A minibinder for a tellurite resistance-like domain

The target is a tellurite resistance-like domain-containing protein from Alphaproteobacteria, and the chain used here may be one domain of it. Its site combines the face of two strands with a short helical segment and the neighbouring loops, offering hydrophobic side chains, charges and exposed backbone.

Target sequence: MTTDLPDGIKPYKRTATFSEDTVPAGLLAEHSTKDGVWGLIRIEEGKLRYVVTDPRRASTEVLLTPECEPGVVEPTILHRVEPVGAVRFHVQFLRVADATPFADKDEGGAHDQR

The starting binder, a helical design of 65 residues: SEERRAIREFKAYLERRLGRVKSERDLRRVFEDFLRRRGKRLSARSLRRVFELGLSAWFIYMFNQ

Predicted complex (target, then binder):
């Protein structure tokens, strides 16, 4: 799977790193992102199968690894992921800059309550 | 480890309650309720890790349709 993101979209949120034991159920089931929400699936270690199931796209299964380009999630397109053994990965969400209110900047990793 | 157990337990606890979570404040309330029910203490580092994974699951829920 190869991908260039559209011009003008910017990262705005990133998940914690998931493992095969911590991946949310919503990613394992067939799902899609909301309109305007792109995703990048970045593998840190191991392998993750990325399956596009949407009838509007060619049916694809791609084995994502740290060496390949990130898996690109196009808005509204049905897909799922499947760990292949031990894996570590995260999802970065992207949206058109200034198109919607941004979420507050992330906590900056601050552990202090505010 | 205790952290791994807590991660699995909170994941399940939260998944049943995602529809009630409308804000990060709601998520913190759910997390605090979980910790109270669980009873066993976690290090500050583990608390942050368990919460961060819950927050990420909530982002997935919120950004998906």
């Amino acid at each position: 799977m190869t991908t260039d993101l559209p011009d003008g979209i910017k990262p705005y949120k990133r998940t914690a790193t998931f493992s095969e034991d911590t991946v949310p159920a919503g990613l394992l089931a067939e799902h899609s992102t909301k309109d305007g929400v792109w995703g990048l699936i970045r593998i840190e270690e191991g392998k993750l199968r990325y399956v596009v199931t949407d009838p509007r796209r060619a049916s694809t299964e791609v084995l994502l690894t740290p060496e390949c380009e990130p898996g690109v999630v196009e808005p509204t397109i049905l897909h799922r992921v499947e760990p292949v053994g031990a894996v570590r990965f995260h999802v970065q969400f992207l949206r058109v800059a200034d198109a919607t209110p941004f979420a507050d900047k992330d906590e900056g990793g601050a552990h202090d309550q505010r | 480890s205790e952290e791994r157990r807590a991660i699995r337990e909170f994941k399940a606890y939260l998944e049943r309650r995602l529809g009630r979570v409308k804000s990060e404040r709601d998520l913190r309330r759910v997390f605090e309720d979980f910790l109270r029910r669980r009873g066993k203490r976690l290090s500050a580092r583990s608390l942050r890790r368990v919460f961060e994974l819950g927050l990420s699951a909530w982002f997935i829920y919120m950004f998906n349709q």

At the outset, the binder's first helix rests against target T22 and P24. Its third helix crosses target K13, T15, F18, L27 and F93, and its C-terminal end follows the target loop from S32 to K34. All structures and outcomes described here are computed predictions, and no binding has been measured. Each mutant is made from the running best, initially the starting design, and compared with it.

The first mutant combines E52P and N64D. Binder E52, in the third helix, grazes target A16, while N64, in the tail, brushes G26, L27 and the stretch from H31 to K34. The pair is predicted to be very damaging, and the binder can no longer be placed reliably. Proline may disrupt the helix, though its effect cannot be separated from that of the new charge.

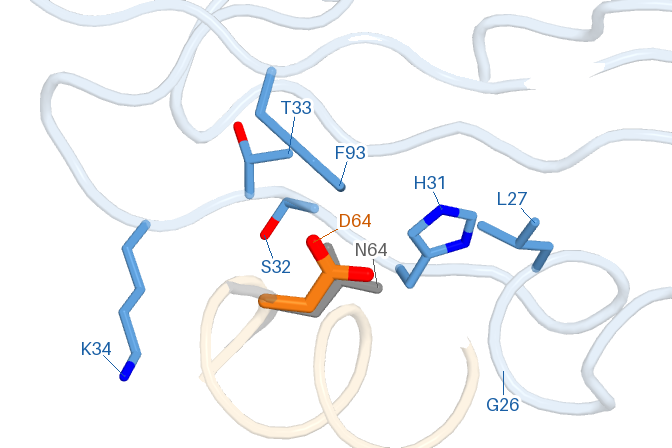
N64D is laid onto the earlier pose near target G26, L27 and H31 to K34, with the old side chain gray, the new one orange and target residues blue. These views use one predicted model apiece and draw its polar contacts as dashes; the text follows the consensus of the predictions, so the two can differ.

R48E reverses a charge in the third helix, at a position with no persistent target contact. This mutant scores below the running best and has no dependable pose. The contacts do not explain the loss.

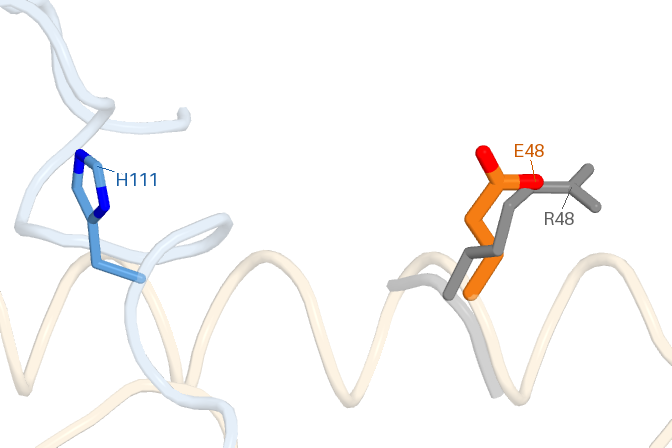
R48E is shown with target H111.

S56A and F59Y come together in the third helix. Binder S56 lies against target T15 and F18 and hydrogen-bonds to the backbone of A16, while F59 leans on target K13. The result is a poorer predicted binder whose placement is uncertain. Loss of the serine hydroxyl is a plausible cause, but either replacement could contribute.

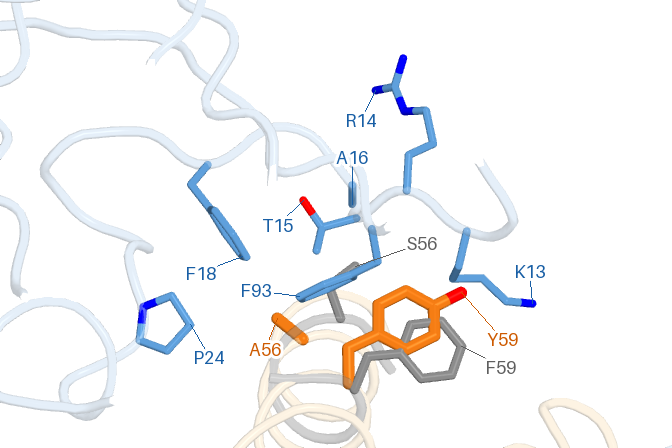
S56A and F59Y appear among target K13, T15, A16, F18 and F93.

S56L exchanges the same serine, with its bond to target A16, for a larger hydrophobic residue. It is predicted to weaken binding greatly, and no convincing complex emerges. Leucine cannot make the side-chain hydrogen bond and may also crowd target T15 and F18.

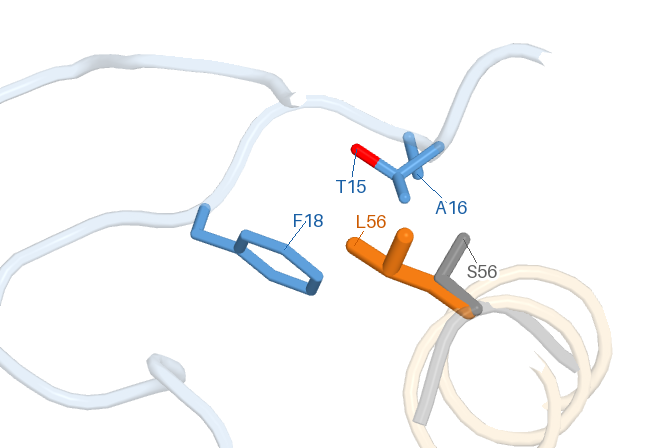
S56L is laid onto the earlier pose beside target T15, A16 and F18.

In the first helix, I7Y puts an aromatic ring where isoleucine touches target T22. The replacement is predicted to be harmful and leaves the binder's position unresolved. The ring may be too bulky for this contact.

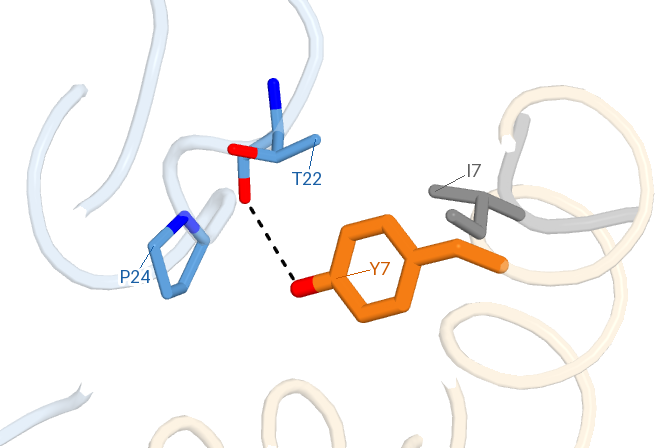
I7Y is shown with target T22 and P24.

E15I and F63Y alter both contacting helices. Binder E15 only skims target A25, whereas F63 sits against target Y12, K13 and F93 and shares a backbone hydrogen bond with K34. The mutant scores below the running best. Without a trustworthy pose, the loss cannot be assigned to either the missing carboxylate or the added hydroxyl.

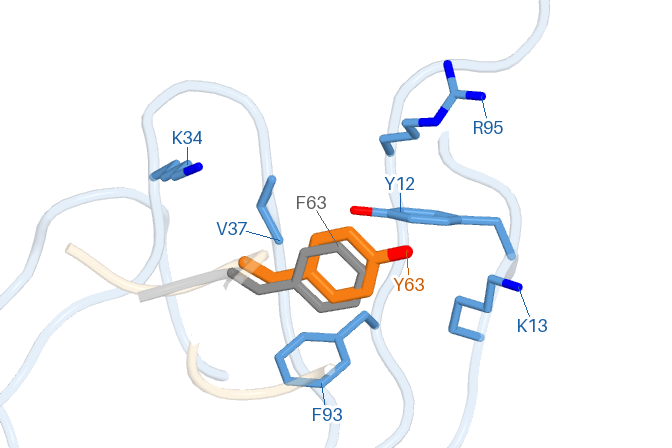
F63Y appears among target Y12, K13, K34, V37 and F93.

M62E introduces an acid near the end of the third helix, where the methionine backbone hydrogen-bonds to target K34. This gives a poorer predicted binder with no well-defined placement. Glutamate could offer the same backbone, so that contact does not account for the result.

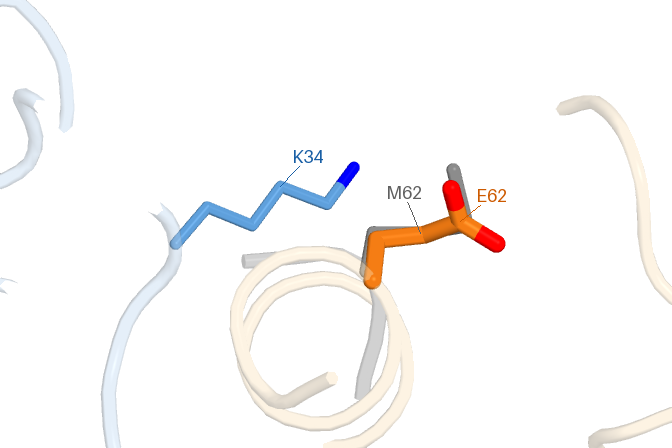
M62E is shown beside target K34.

S56A, now on its own, removes the hydroxyl that bonds to the backbone of target A16. It scores far below the running best and yields no reliable pose. Since both alanine and leucine fare badly, the hydrogen bond probably matters beyond any effect of size. The milder loss alongside F59Y hints at some compensation by tyrosine.

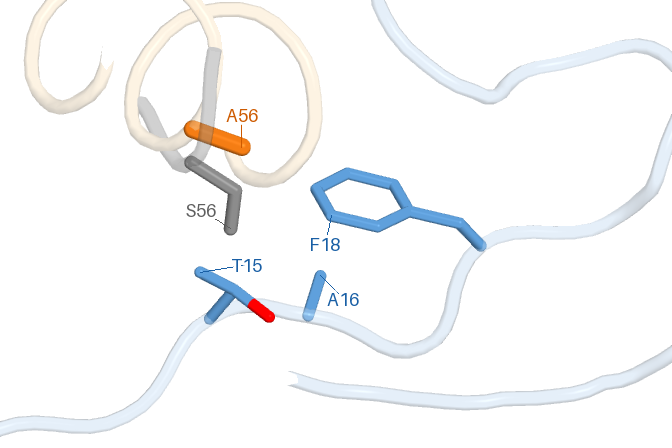
S56A is shown with target T15, A16 and F18.

I7T replaces the isoleucine against target T22 with a smaller, polar residue that is likewise branched. It is predicted to strengthen binding greatly, and the mutant becomes the running best. T7 still touches T22, but the pose shifts: binder R4 gains a salt bridge to target E20, and R8 gains one to D21. Meanwhile binder I60 leaves target F93, and F63 leaves Y12 and K13. The smaller side chain may let the first helix settle where its arginines reach the acidic loop.

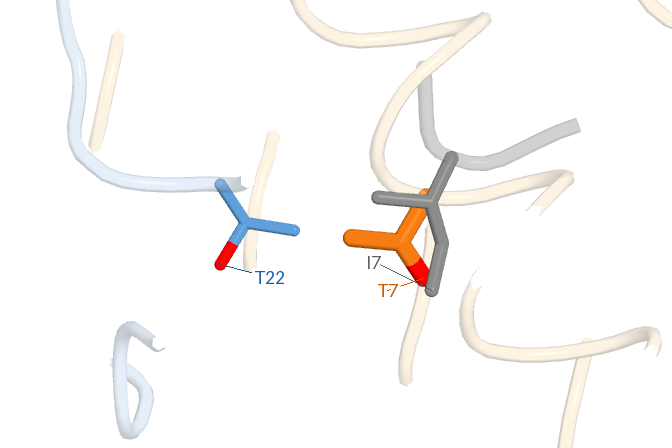
I7T is shown beside target T22.

With T7 carried forward, E52L and S56E replace the glutamate that grazes target A16 and the serine that bonds to its backbone. Together they are predicted to be highly damaging, and the arrangement of the complex becomes uncertain. Glutamate is probably a poor substitute for a short hydrogen-bond donor, in keeping with the other results at position 56, although E52L may share the blame.

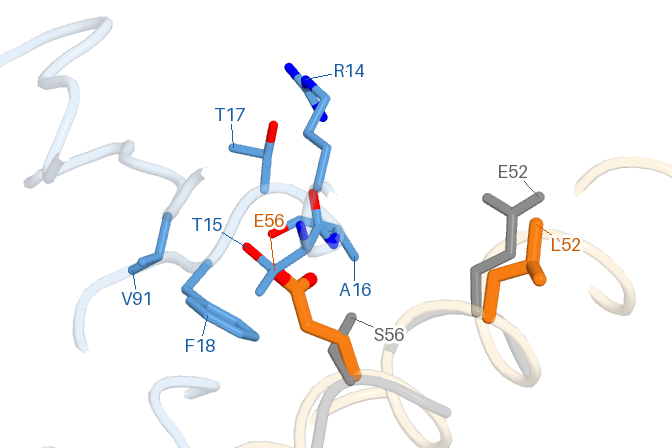
S56E and E52L are laid onto the earlier pose near target R14 to F18 and V91.

The next mutant carries K11L and L53A. Binder K11, in the first helix, lies along target T22 and V23 and hydrogen-bonds to the V23 backbone; L53, in the third, covers target F18. This is a much poorer predicted binder. L11 retains only T22, A53 scarcely reaches A16 and F18, and binder E15 loses its hold on target A25. New contacts elsewhere, including binder I60 with target F93, apparently do not compensate. The lost hydrogen bonding and the thinner cover on F18 may both matter.

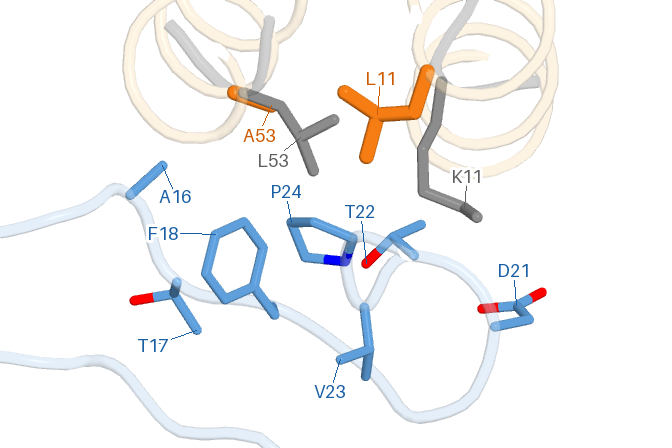
K11L and L53A appear with target A16, F18, T22, V23 and P24.

E52F and I60F add aromatic rings to the third helix. Binder E52 has only its glancing contact with target A16, but I60 nestles among target F18, P24, G26 and L27. The mutant scores far below the running best and cannot be positioned with confidence. A ring at position 60 may overfill this hydrophobic patch, though neither replacement is tested alone.

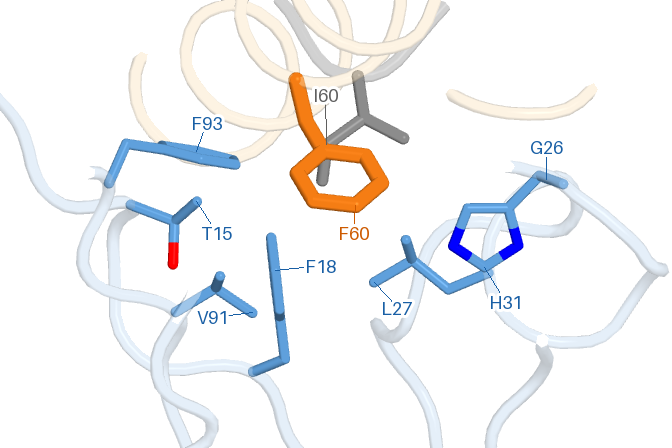
I60F is shown among target T15, F18, G26, L27 and F93.

T7N swaps the threonine against target T22 for another small polar residue. The replacement is predicted to weaken binding. N7 keeps that contact, but binder K11 loses its bond to target V23, while I60 and F63 regain target contacts seen in the starting design. This partial reversion suggests that polarity is not enough and that threonine's compact, branched shape helps set the pose.

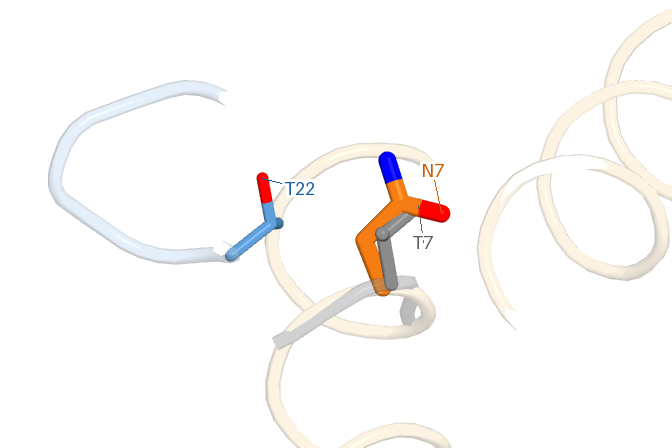
T7N is shown beside target T22.

R4H lies near the start of the first helix, where arginine hydrogen-bonds to target S19 and forms salt bridges with E20 and D21. The replacement is predicted to be advantageous and joins T7 in the running best. H4 gives up those interactions in favor of resting against D21 and hydrogen-bonding to it. A shorter, less flexible side chain may fit this loop more neatly, but the contacts alone do not explain the gain.

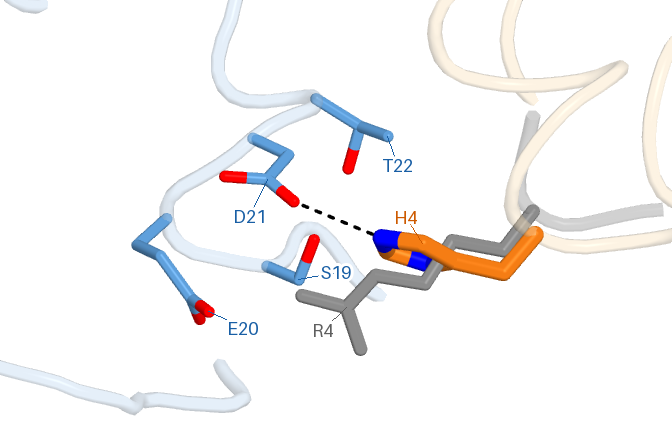
R4H appears with target S19, E20, D21 and T22.

F63E and N64S change the junction of the third helix and the tail. In the running best, F63 touches target T33, K34, V37 and F93, and N64 lightly brushes G26, H31 and S32. The mutant is a better predicted binder, so both replacements are carried forward. E63 hydrogen-bonds to target Y12 and pairs backbone to backbone with K34, while S64 remains loosely engaged. Binder M62 and Q65 recover backbone hydrogen bonds to target K34 and S32 respectively, and I60 gains target T15 while leaving P24 and G26. Closer pairing with the target loop is a likely reason, with the credit belonging to the two replacements jointly.

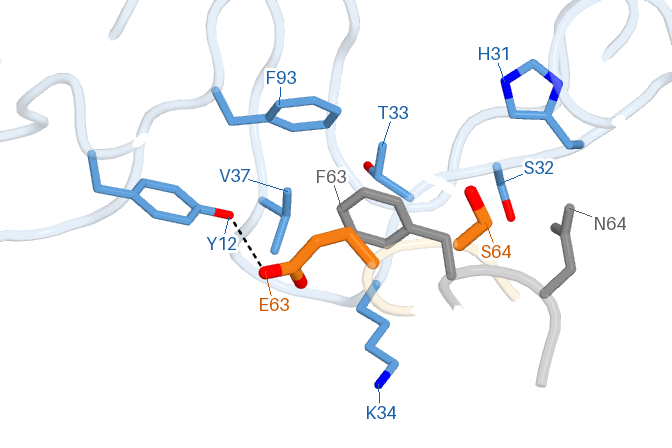
F63E and N64S are shown with target Y12, H31 to K34, V37 and F93.

F59E places an acid where the binder's ring lies against target Y12, K13 and F93. It is predicted to be tolerated, scoring about level with the running best, which keeps F59. E59 stays against K13 and forms a salt bridge with it, and binder E63 picks up contact with target F93. The charge pair seems to offset the lost aromatic packing.

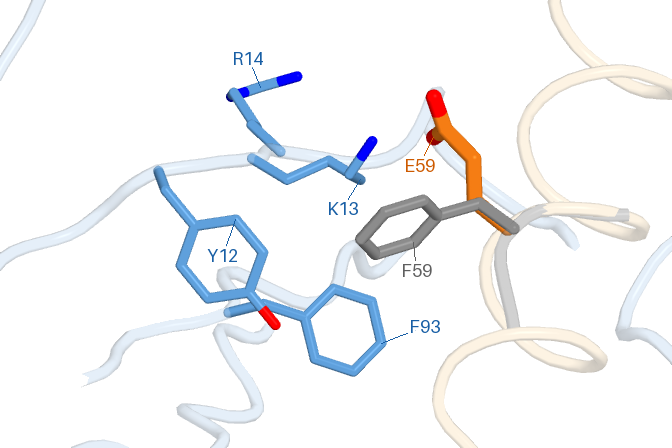
F59E appears beside target Y12, K13, R14 and F93.

A57K and F59W enlarge two residues of the third helix: the alanine facing target P24 and the phenylalanine on Y12, K13 and F93. The combination is predicted to be very harmful. K57 still meets P24, and W59 now touches K13 and T15. In the first helix, H4 and E15 lose their hydrogen bonds to target D21 and A25, and K11 no longer rests on V23. Added bulk at either position may lever that helix out of place.

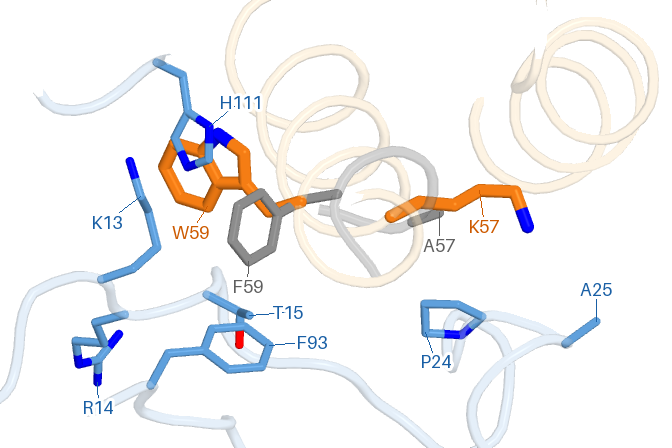
F59W and A57K are shown among target K13, T15, P24, A25 and F93.

R8E reverses the charge of the first-helix arginine that lies against target D21 and forms a salt bridge with it. The mutant scores below the running best. E8 now sits close to a like charge, binder H4 loses its bond to D21, and K11 loses its packing against target T22 and V23. Repulsion probably loosens this whole stretch of the helix.

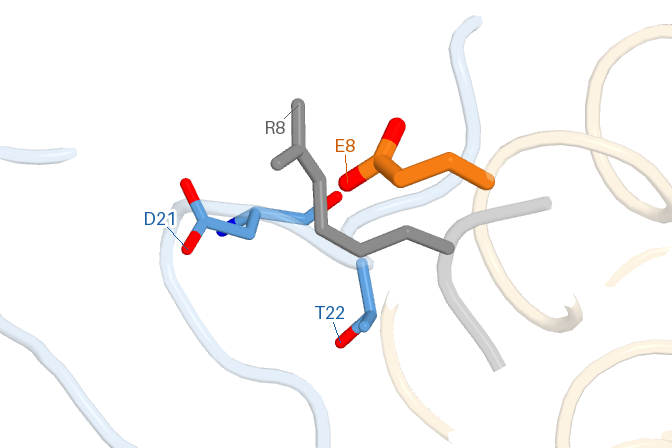
R8E is shown with target D21 and T22.

The best design overall carries R4H, I7T, F63E and N64S. It is a far better predicted binder than the starting design, and its interface is modelled with confidence.

Final sequence: SEEHRATREFKAYLERRLGRVKSERDLRRVFEDFLRRRGKRLSARSLRRVFELGLSAWFIYMESQ

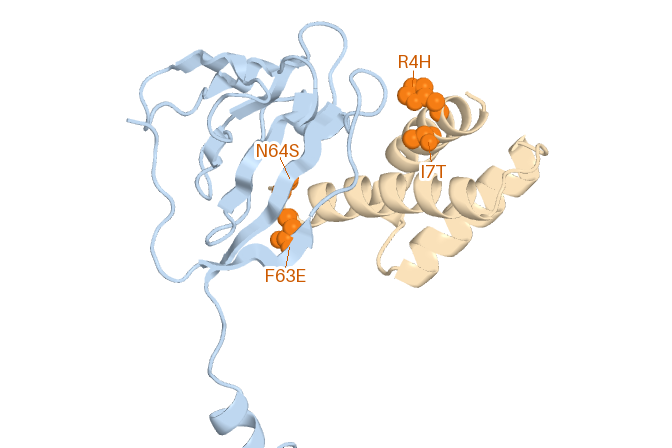
The whole final complex is shown with the target pale blue, the binder pale orange and the side chains that differ from the start as orange spheres.

The predictions favor a first helix that complements the target from D21 to A25. Binder H4 and a positive R8 engage D21, a compact threonine at position 7 meets T22, and K11 and E15 reach the exposed backbone of V23 and A25. On the third helix, they favor serine at position 56 for its bond to target A16, with aliphatic L53 and I60 over target F18 and a small A57 against P24. Position 59 accepts either phenylalanine or a glutamate paired with target K13. At the C-terminal end, E63 together with S64 is preferred, with a hydrogen bond to target Y12 and backbone pairing along S32 to K34.

The clearest things to avoid in the binder, by the same predictions, are replacing S56, putting an acid at position 8, and using tyrosine or asparagine at position 7. Glutamate at 48 or 62 is also disfavored, for less evident reasons. Paired replacements add more tentative warnings against proline in the third helix, extra bulk at 57, 59 or 60, and stripping away the contacts of K11 and L53.